Student: The target is a C-type lectin domain-containing protein from the mussel Mytilus: MSAMHSVVWLFYCSMSFAICAADGKTNVQIPLLNNKATAPLYAEFNMSNLNQRLREIFNKEVIQNTVNVSCEEPYEKIGKGCYSIKDDNVSGDAAFASCTDPGAYLANFETIEEAMIMKLFLQKRNSGIHYYVGGRNINRYLPNGDWRWIKHGKATKMTYFAFAFNRGPDGKTDRENDCMFFYARDRYKFYDHGCDQGDYLGGYICEI

The starting design is a 78-residue minibinder: GYTKEELLEIRDILKRGFQKDKDRVKGFEDEVDAMIKSGDDDLFKQALNYQKTIEDLENHMNQLAKAIRETEAAIAKA

The two are predicted to dock like this:
């Protein structure tokens, strides 16, 4: 929540400056967005300069992530983790079994940074295949579900949600979309999907 | 509380903000696509910074979408 959120907040407000300034003239406070976040009157600033500062911050993080660790075949190092990307055509439940049978697990992305690195890798790979991962909704009767990372039989709460718009916790569904995958047709964003439906078969990502 | 007329105005403000964020996301996505297609490993690493910006914008859009839904529910009751 530190400098990155502050820079993003300035970025949003700069993008919305005409909206904020014009809507400030309409004199409407927006209590639904926490009034302090919706009434900024920041000076205009150069979007190129903001992008350069964001690059400098994130480049430091990328350099720190170049850990010299080899992965045992068939796993390859992507970011800090060891992953095996499988282009099979299986259900989400079959994907889970395929990773756990040899002692691995469907990939967990405990940090948003891990997820972002994999998204870019999959975009570059450009297989056109959707990939099941280890996120699972363990209680669909809750309004936002209960989305967990599953690893060696343990279910750990997600500390962030990077699902596509109206998917996962924010989606309205009366369906059994308890599995999670990278959706190739929407820039490999996280989507919720059924675990045993034959209509959406995909590949999967195992992690060790 | 807010009158119905005020709520309609708030909804329109929120929808315009949502659309501007959506257009910004598209712009950053196009830049990420260009960086990936270049085949340049340094540009691929820098695309991570743009991806982080995209994720933050989409989180803000989700908050705006929630506020729009709540405002529309309030309009229906007004």
């Amino acid at each position: 929540m530190s400098a990155m959120h502050s820079v993003v907040w300035l970025f949003y407000c700069s993008m919305s400056f005409a909206i904020c300034a014009a809507d400030g003239k309409t004199n409407v406070q927006i209590p639904l967005l926490n009034n302090k976040a919706t009434a900024p009157l920041y000076a205009e600033f150069n979007m190129s300069n903001l992008n350069q500062r964001l690059r400098e911050i994130f480049n430091k993080e990328v350099i720190q992530n170049t850990v010299n660790v080899s992965c045992e075949e068939p796993y390859e190092k992507i970011g800090k983790g060891c992953y095996s990307i499988k282009d099979d055509n299986v259900s989400g439940d079959a994907a889970f079994a395929s990773c756990t049978d040899p002692g691995a697990y469907l990939a967990n992305f405990e940090t948003i940074e891990e997820a972002m690195i994999m998204k870019l890798f999959l975009q570059k790979r450009n297989s056109g295949i959707h990939y099941y991962v280890g996120g699972r909704n363990i209680n669909r009767y809750l309004p936002n579900g209960d989305w967990r990372w599953i690893k060696h039989g343990k279910a750990t709460k997600m500390t962030y949600f990077a699902f596509a718009f109206n998917r996962g916790p924010d989606g309205k569904t009366d369906r059994e979309n308890d599995c999670m995958f990278f959706y190739a047709r929407d820039r490999y964003k996280f989507y919720d999907h059924g675990c045993d439906q034959g209509d959406y078969l995909g590949g999967y990502i195992c992690e060790i | 509380g807010y009158t119905k007329e005020e709520l309609l105005e708030i909804r329109d403000i929120l929808k315009r903000g949502f659309q501007k964020d959506k257009d910004r996301v598209k712009g950053f996505e196009d830049e990420v696509d260009a960086m990936i297609k270049s085949g340049d490993d340094d540009l691929f690493k820098q695309a991570l910074n743009y991806q982080k910006t995209i994720e933050d914008l989409e989180n803000h859009m989700n908050q705006l979408a929630k506020a729009i839904r709540e405002t529309e529910a309030a309009i229906a009751k007004a």

How does it sit on the target?

Tutor: Its two helices find no reliable placement, so none of its residues has contacts we can assign. Every structure and outcome here comes from prediction rather than measurement. Each step is compared with the reference, the best design so far, which is initially this one.

Student: What happens with glutamate 29 to arginine in the binder's first helix, plus phenylalanine 44 to tyrosine in its second?

Tutor: The pair is predicted to be harmful. One mutation reverses a charge and the other adds a hydroxyl to a ring, but without a settled pose neither can be singled out.

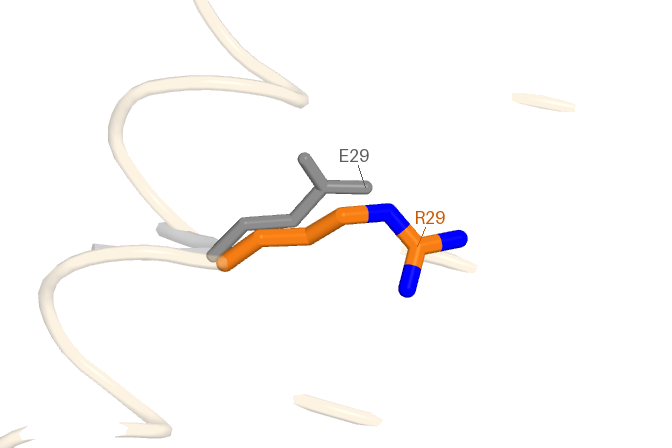
Glutamate 29 to arginine, with the old side chain gray and the new one orange; target residues, blue in close-ups, are too distant to appear here. Only one of the repeated predictions is pictured each time, with dashes for its possible hydrogen bonds; only those that persist from model to model count as bonds in the text.

Student: And glutamine 46 to tyrosine, alanine 47 to methionine and glutamine 51 to glutamate, all in the second helix?

Tutor: That is a predicted loss. Two bulkier side chains and an added acid leave the placement uncertain, so contacts offer no explanation.

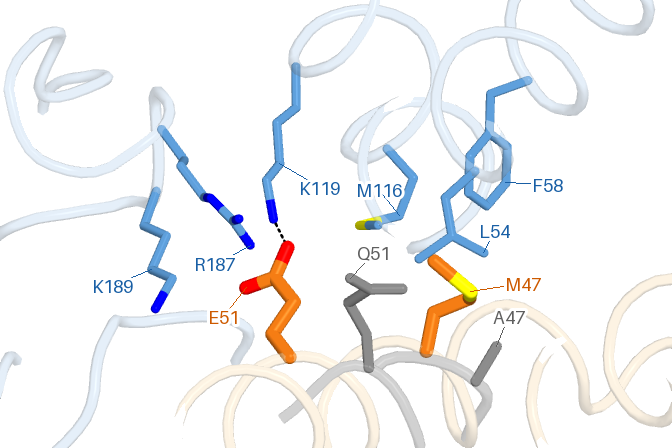
Glutamine 51 to glutamate and alanine 47 to methionine, with target residues including Leu54, Phe58, Met116 and Lys119.

Student: What about arginine 24 to tryptophan and asparagine 49 to tryptophan, one on each helix?

Tutor: They are predicted to be tolerated, about level with the reference, and are not kept. Binder Trp24 finds no consistent partner, while Trp49 rests against the target's Leu54 and Phe58. That helical, hydrophobic patch plausibly suits an aromatic ring, though the contact brings no overall gain.

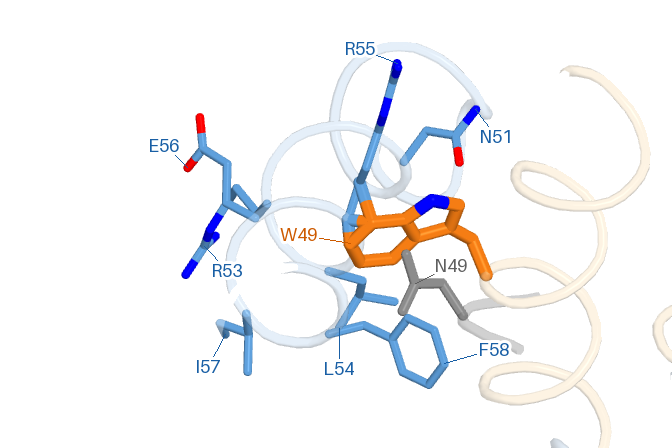
Asparagine 49 to tryptophan, with target residues including Arg53, Leu54, Ile57 and Phe58.

Student: Suppose the second helix takes glutamine 51 to tyrosine, aspartate 56 to arginine and leucine 57 to tyrosine.

Tutor: That design is predicted to bind worse. It gains two rings and reverses a charge without finding a dependable position.

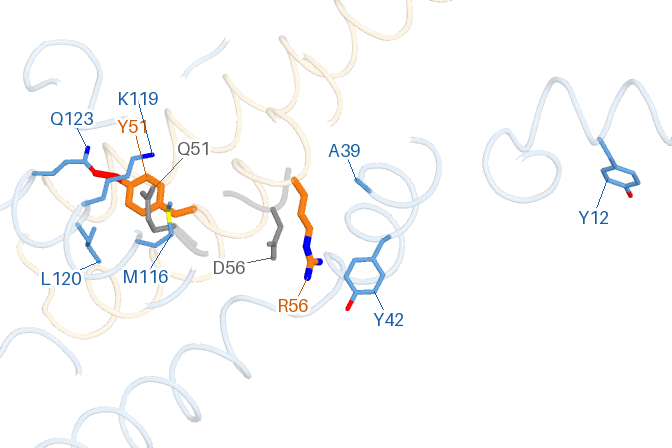
Glutamine 51 to tyrosine and aspartate 56 to arginine, with target residues including Tyr42, Met116, Lys119 and Gln123.

Student: How about arginine 16 to asparagine in the first helix and glutamate 58 to lysine in the second?

Tutor: Together they are predicted to be damaging. Positive charge leaves one helix and appears on the other, but no trustworthy interface shows why that matters.

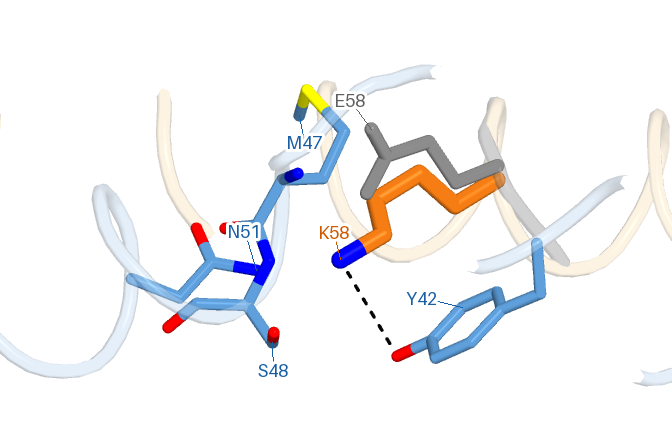
Glutamate 58 to lysine, with target Tyr42, Met47, Ser48 and Asn51.

Student: And aspartate 41 to serine with glutamate 70 to aspartate, toward opposite ends of the second helix?

Tutor: This is a predicted loss, with the pose unresolved. Aspartate generally favors a helix less than glutamate does, which might contribute.

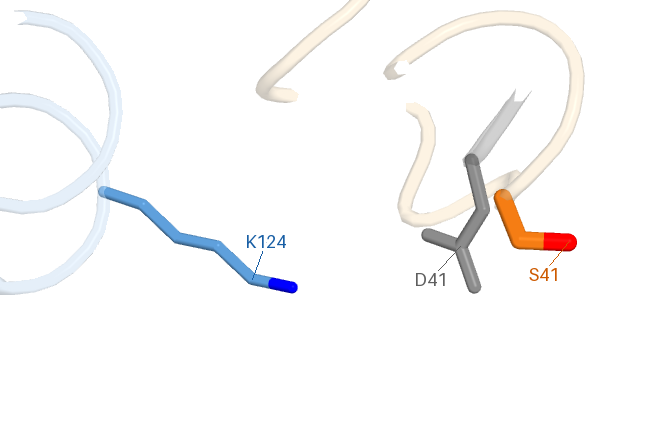
Aspartate 41 to serine, with target Lys124.

Student: What do glutamine 51 to lysine and glutamate 55 to lysine do, a turn apart on that helix?

Tutor: They are predicted to be harmful. Concentrating positive charge on this face may be unfavorable, although no specific repulsion can be identified.

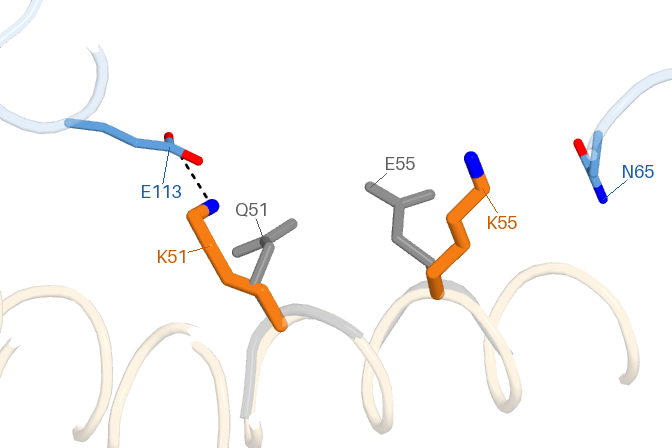
Glutamine 51 to lysine and glutamate 55 to lysine, with target Asn65 and Glu113.

Student: Take arginine 16 to lysine in the first helix, with alanine 47 to methionine and lysine 52 to isoleucine in the second.

Tutor: The combination is predicted to bind worse. The second helix becomes more hydrophobic yet remains unplaced, and the three effects cannot be separated.

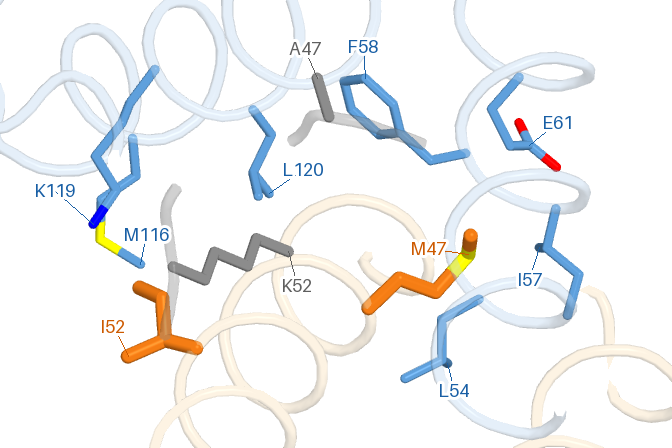
Lysine 52 to isoleucine and alanine 47 to methionine, with target residues including Leu54, Ile57, Met116 and Leu120.

Student: What of phenylalanine 44 to arginine, leucine 57 to phenylalanine and asparagine 59 to arginine, along the second helix?

Tutor: That step is predicted to be damaging. It adds two positive charges and relocates an aromatic ring, with no firm contacts to account for the result.

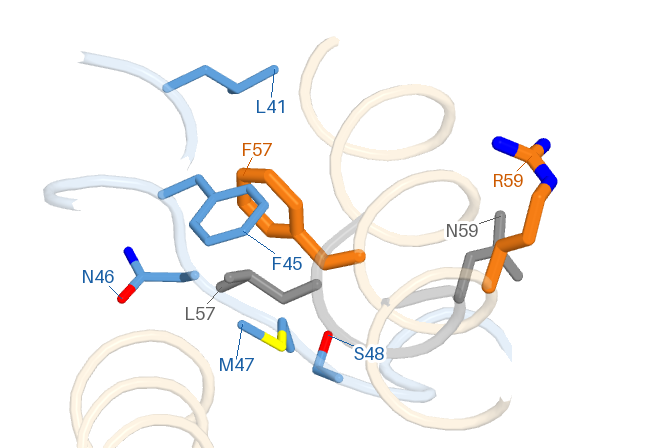
Leucine 57 to phenylalanine and asparagine 59 to arginine, with target residues including Leu41, Phe45 and Met47.

Student: On the same helix, how do glutamine 51 to tyrosine, aspartate 56 to phenylalanine and alanine 67 to isoleucine fare?

Tutor: They give a predicted loss and no clear docking. Extra hydrophobic surface apparently is not enough by itself.

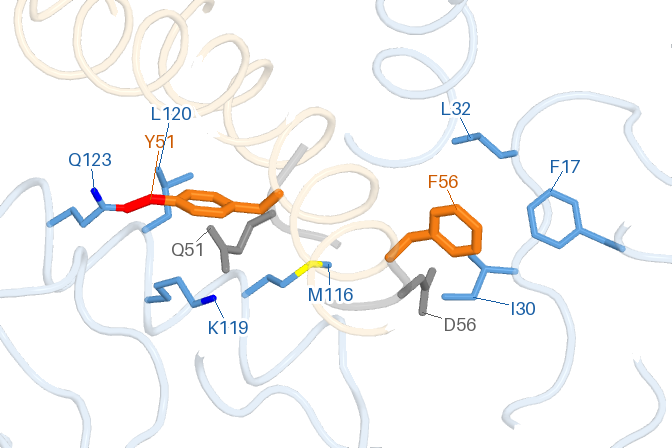
Glutamine 51 to tyrosine and aspartate 56 to phenylalanine, with target residues including Leu32, Met116, Lys119 and Leu120.

Student: And tyrosine 2 to glutamine in the opening loop, with asparagine 49 to glutamate in the second helix?

Tutor: These are predicted to be harmless, but bring no improvement and are not retained. With both polar replacements, the binder's position stays undefined.

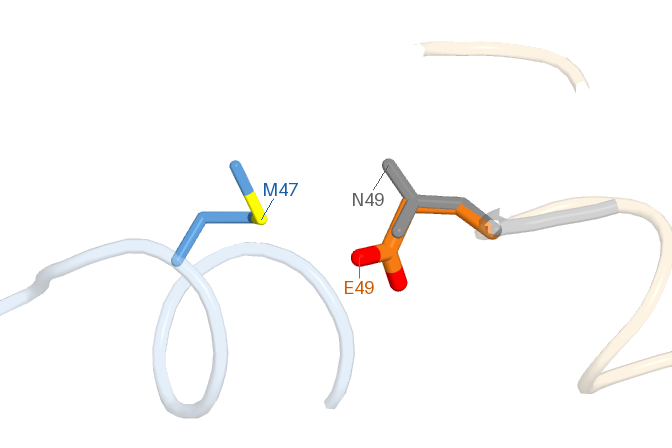
Asparagine 49 to glutamate, with target Met47.

Student: What follows from glutamate 29 to leucine in the first helix and arginine 69 to serine in the second?

Tutor: The design is predicted to bind worse. Two charged side chains disappear, but the placement is too uncertain to tie that to any target residue.

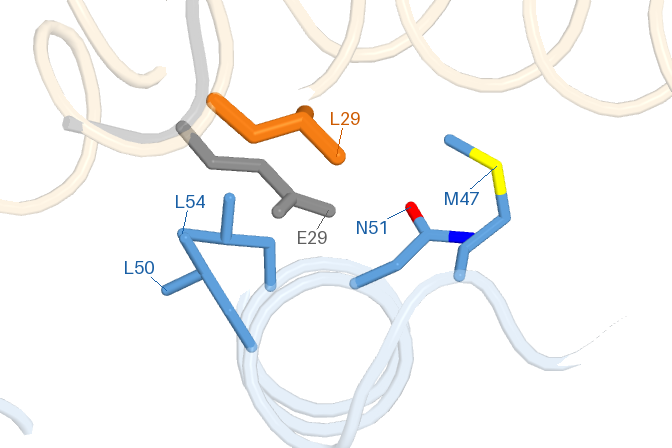
Glutamate 29 to leucine, with target Met47, Leu50, Asn51 and Leu54.

Student: How about phenylalanine 44 to alanine and leucine 64 to serine, both in the second helix?

Tutor: Shrinking them is predicted to be harmful. It may remove useful nonpolar surface, though there is no reliable pose to confirm that.

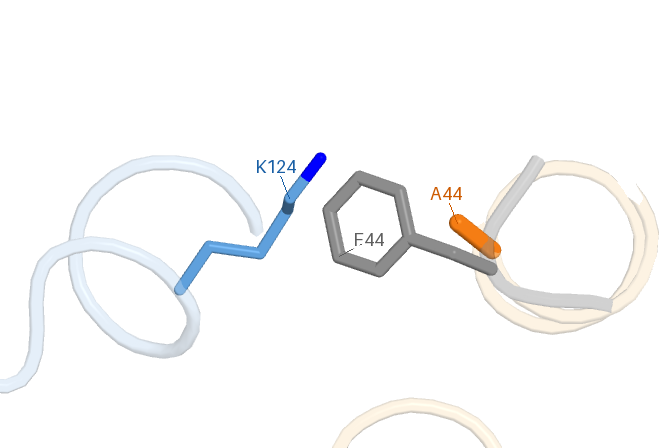
Phenylalanine 44 to alanine, with target Lys124.

Student: Consider leucine 14 to tryptophan in the first helix, with alanine 47 to phenylalanine and glutamine 51 to tryptophan in the second.

Tutor: That is a predicted loss. Three large rings could be hard to accommodate, but the binder stays unsettled, so crowding is only a guess.

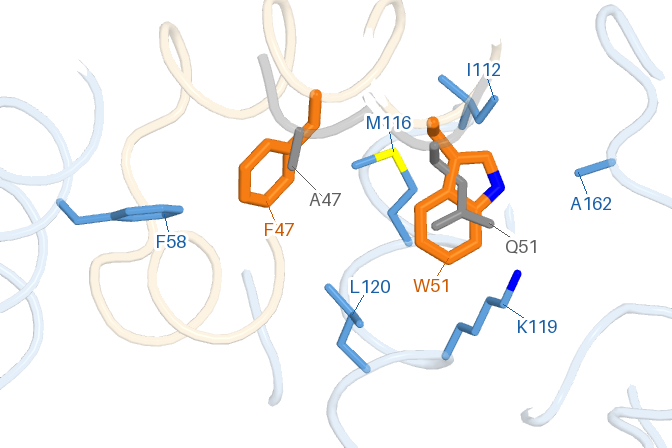
Glutamine 51 to tryptophan and alanine 47 to phenylalanine, with target residues including Phe58, Met116, Lys119 and Leu120.

Student: What if the first helix takes arginine 16 to glutamate, arginine 24 to methionine and glutamate 29 to methionine?

Tutor: The set is predicted to be damaging, with no dependable contacts to explain it. The starting design remains the reference.

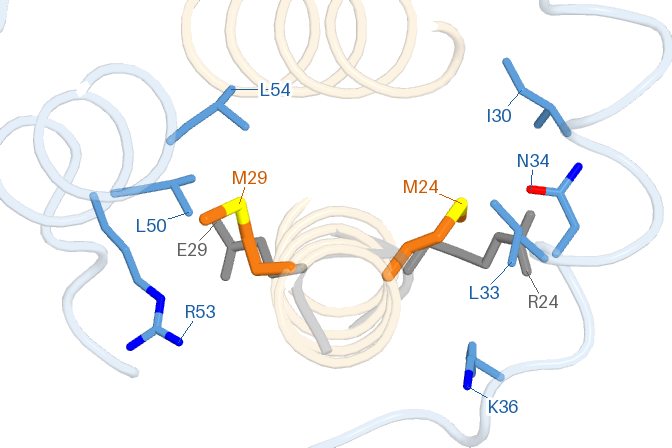
Glutamate 29 to methionine and arginine 24 to methionine, with target residues including Lys36, Leu50, Arg53 and Leu54.

Student: And isoleucine 13 to glycine in the first helix, with lysine 52 to isoleucine in the second?

Tutor: This is a large predicted gain, and both mutations enter the new reference. Binder Ile52 nestles against the target's Leu54, Ile57, Ile112 and Met116, spanning two helical stretches. A branched hydrocarbon probably suits that greasy surface better than a charged lysine. Binder Gly13 only grazes target Ala43.

Still, Ile52 cannot take sole credit, because it also appears in the predicted loss alongside Lys16 and Met47 on the binder. Those companions may interfere, or removing the side chain at position 13 may let the target approach.

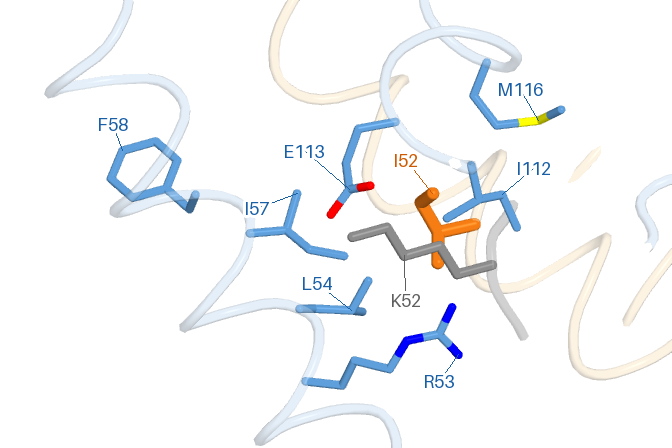
Lysine 52 to isoleucine, with target residues including Leu54, Ile57, Ile112 and Met116.

Student: From that reference, what about glycine 39 to glutamate in the connecting loop, with glutamine 46 to tyrosine and glutamate 55 to valine in the second helix?

Tutor: Beforehand, binder Gly39 and Gln46 have no consistent target partners. Glu55 lies against the target's Ile112, Met116 and Ala162 and forms a salt bridge with its Lys119. The step is predicted to be strongly advantageous, and all three mutations are carried forward.

Binder Val55 keeps the three nonpolar neighbors, which suggests that matching them is worth giving up the salt bridge. Tyr46 now covers target Leu54 and Phe58, while Glu39 makes no steady contact. Tyr46 also occurs in an earlier predicted loss, so its value may depend on context, and no mutation here is isolated.

The pose shifts too. Binder Phe28 reaches target Met47, Asp41 pairs with target Lys124, and Glu29 comes near the like charge of target Asp186. Meanwhile binder Phe44 leaves target Lys124, and Ile52 leaves target Leu54 and Ile57.

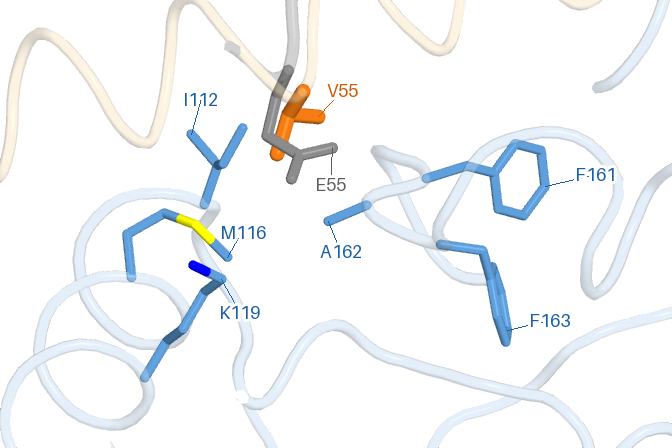
Glutamate 55 to valine, with target residues including Ile112, Met116, Lys119 and Ala162.

Student: What about glutamate 6 to tryptophan and glutamate 29 to arginine, both in the first helix?

Tutor: In the reference, binder Glu6 forms a salt bridge with target Lys36. Glu29 leans on target Arg187 and pairs with both it and Lys189, despite nearby Asp186. The variant is predicted to bind far worse, so the reference stands.

A reliable pose is lost altogether. Tryptophan cannot replace the salt bridge, and arginine would face two positive side chains, probably outweighing any attraction to target Asp186. Either mutation, or both, could be responsible.

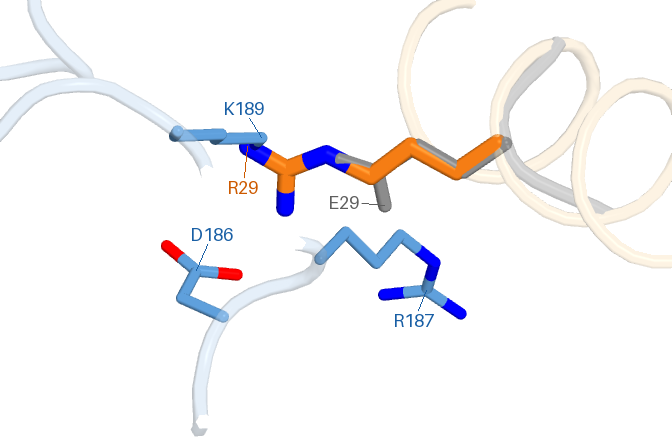
Glutamate 29 to arginine, with target Asp186, Arg187 and Lys189.

Student: Which design is best overall?

Tutor: The one carrying Gly13, Glu39, Tyr46, Ile52 and Val55. It has a confidently modelled interface and is predicted to bind far better than the start. Its sequence is: GYTKEELLEIRDGLKRGFQKDKDRVKGFEDEVDAMIKSEDDDLFKYALNYQITIVDLENHMNQLAKAIRETEAAIAKA

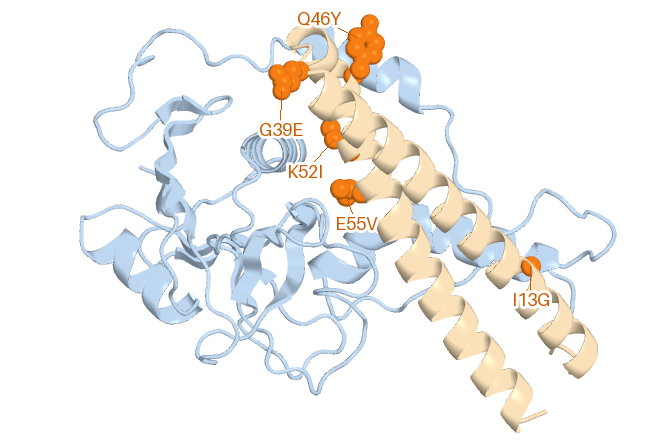
The whole final complex, with the target pale blue, the binder pale orange and side chains that differ from the start as orange spheres.

Student: So what does this target want from a binder?

Tutor: The predictions favor a second helix with a nonpolar face laid across the target's helices. That means an aromatic ring at binder position 46 against target Leu54 and Phe58, and compact, branched hydrophobes at 52 and 55 against target Ile112 and Met116. Binder Phe44, Ala47 and Leu48 extend this face over target Ile117 and Leu120. Farther along, binder Leu57 and His60 meet target Phe45, while Phe18, Met61 and Ala65 gather around target Phe165.

Around that core, they favor matched polar partners. Binder Gln51 hydrogen-bonds to target Lys119 and Gln123, and Asn49 and Thr53 to target Arg53. Acids at binder positions 6, 41 and 56 pair with target Lys36, Lys124 and Arg53 respectively, and those at 29, 33 and 58 engage the target's Arg187 and Lys189 patch. Binder Lys20 and Arg24 complement target Glu44.

The predictions argue against stripping or reversing the acids at 6 and 29. Every step that replaces binder Phe44 or Gln51, or enlarges Ala47, is also a predicted loss, although always among other mutations and without a settled pose. Overall, they favor fitting hydrophobic side chains to the target's nonpolar patches while keeping complementary charges around the rim.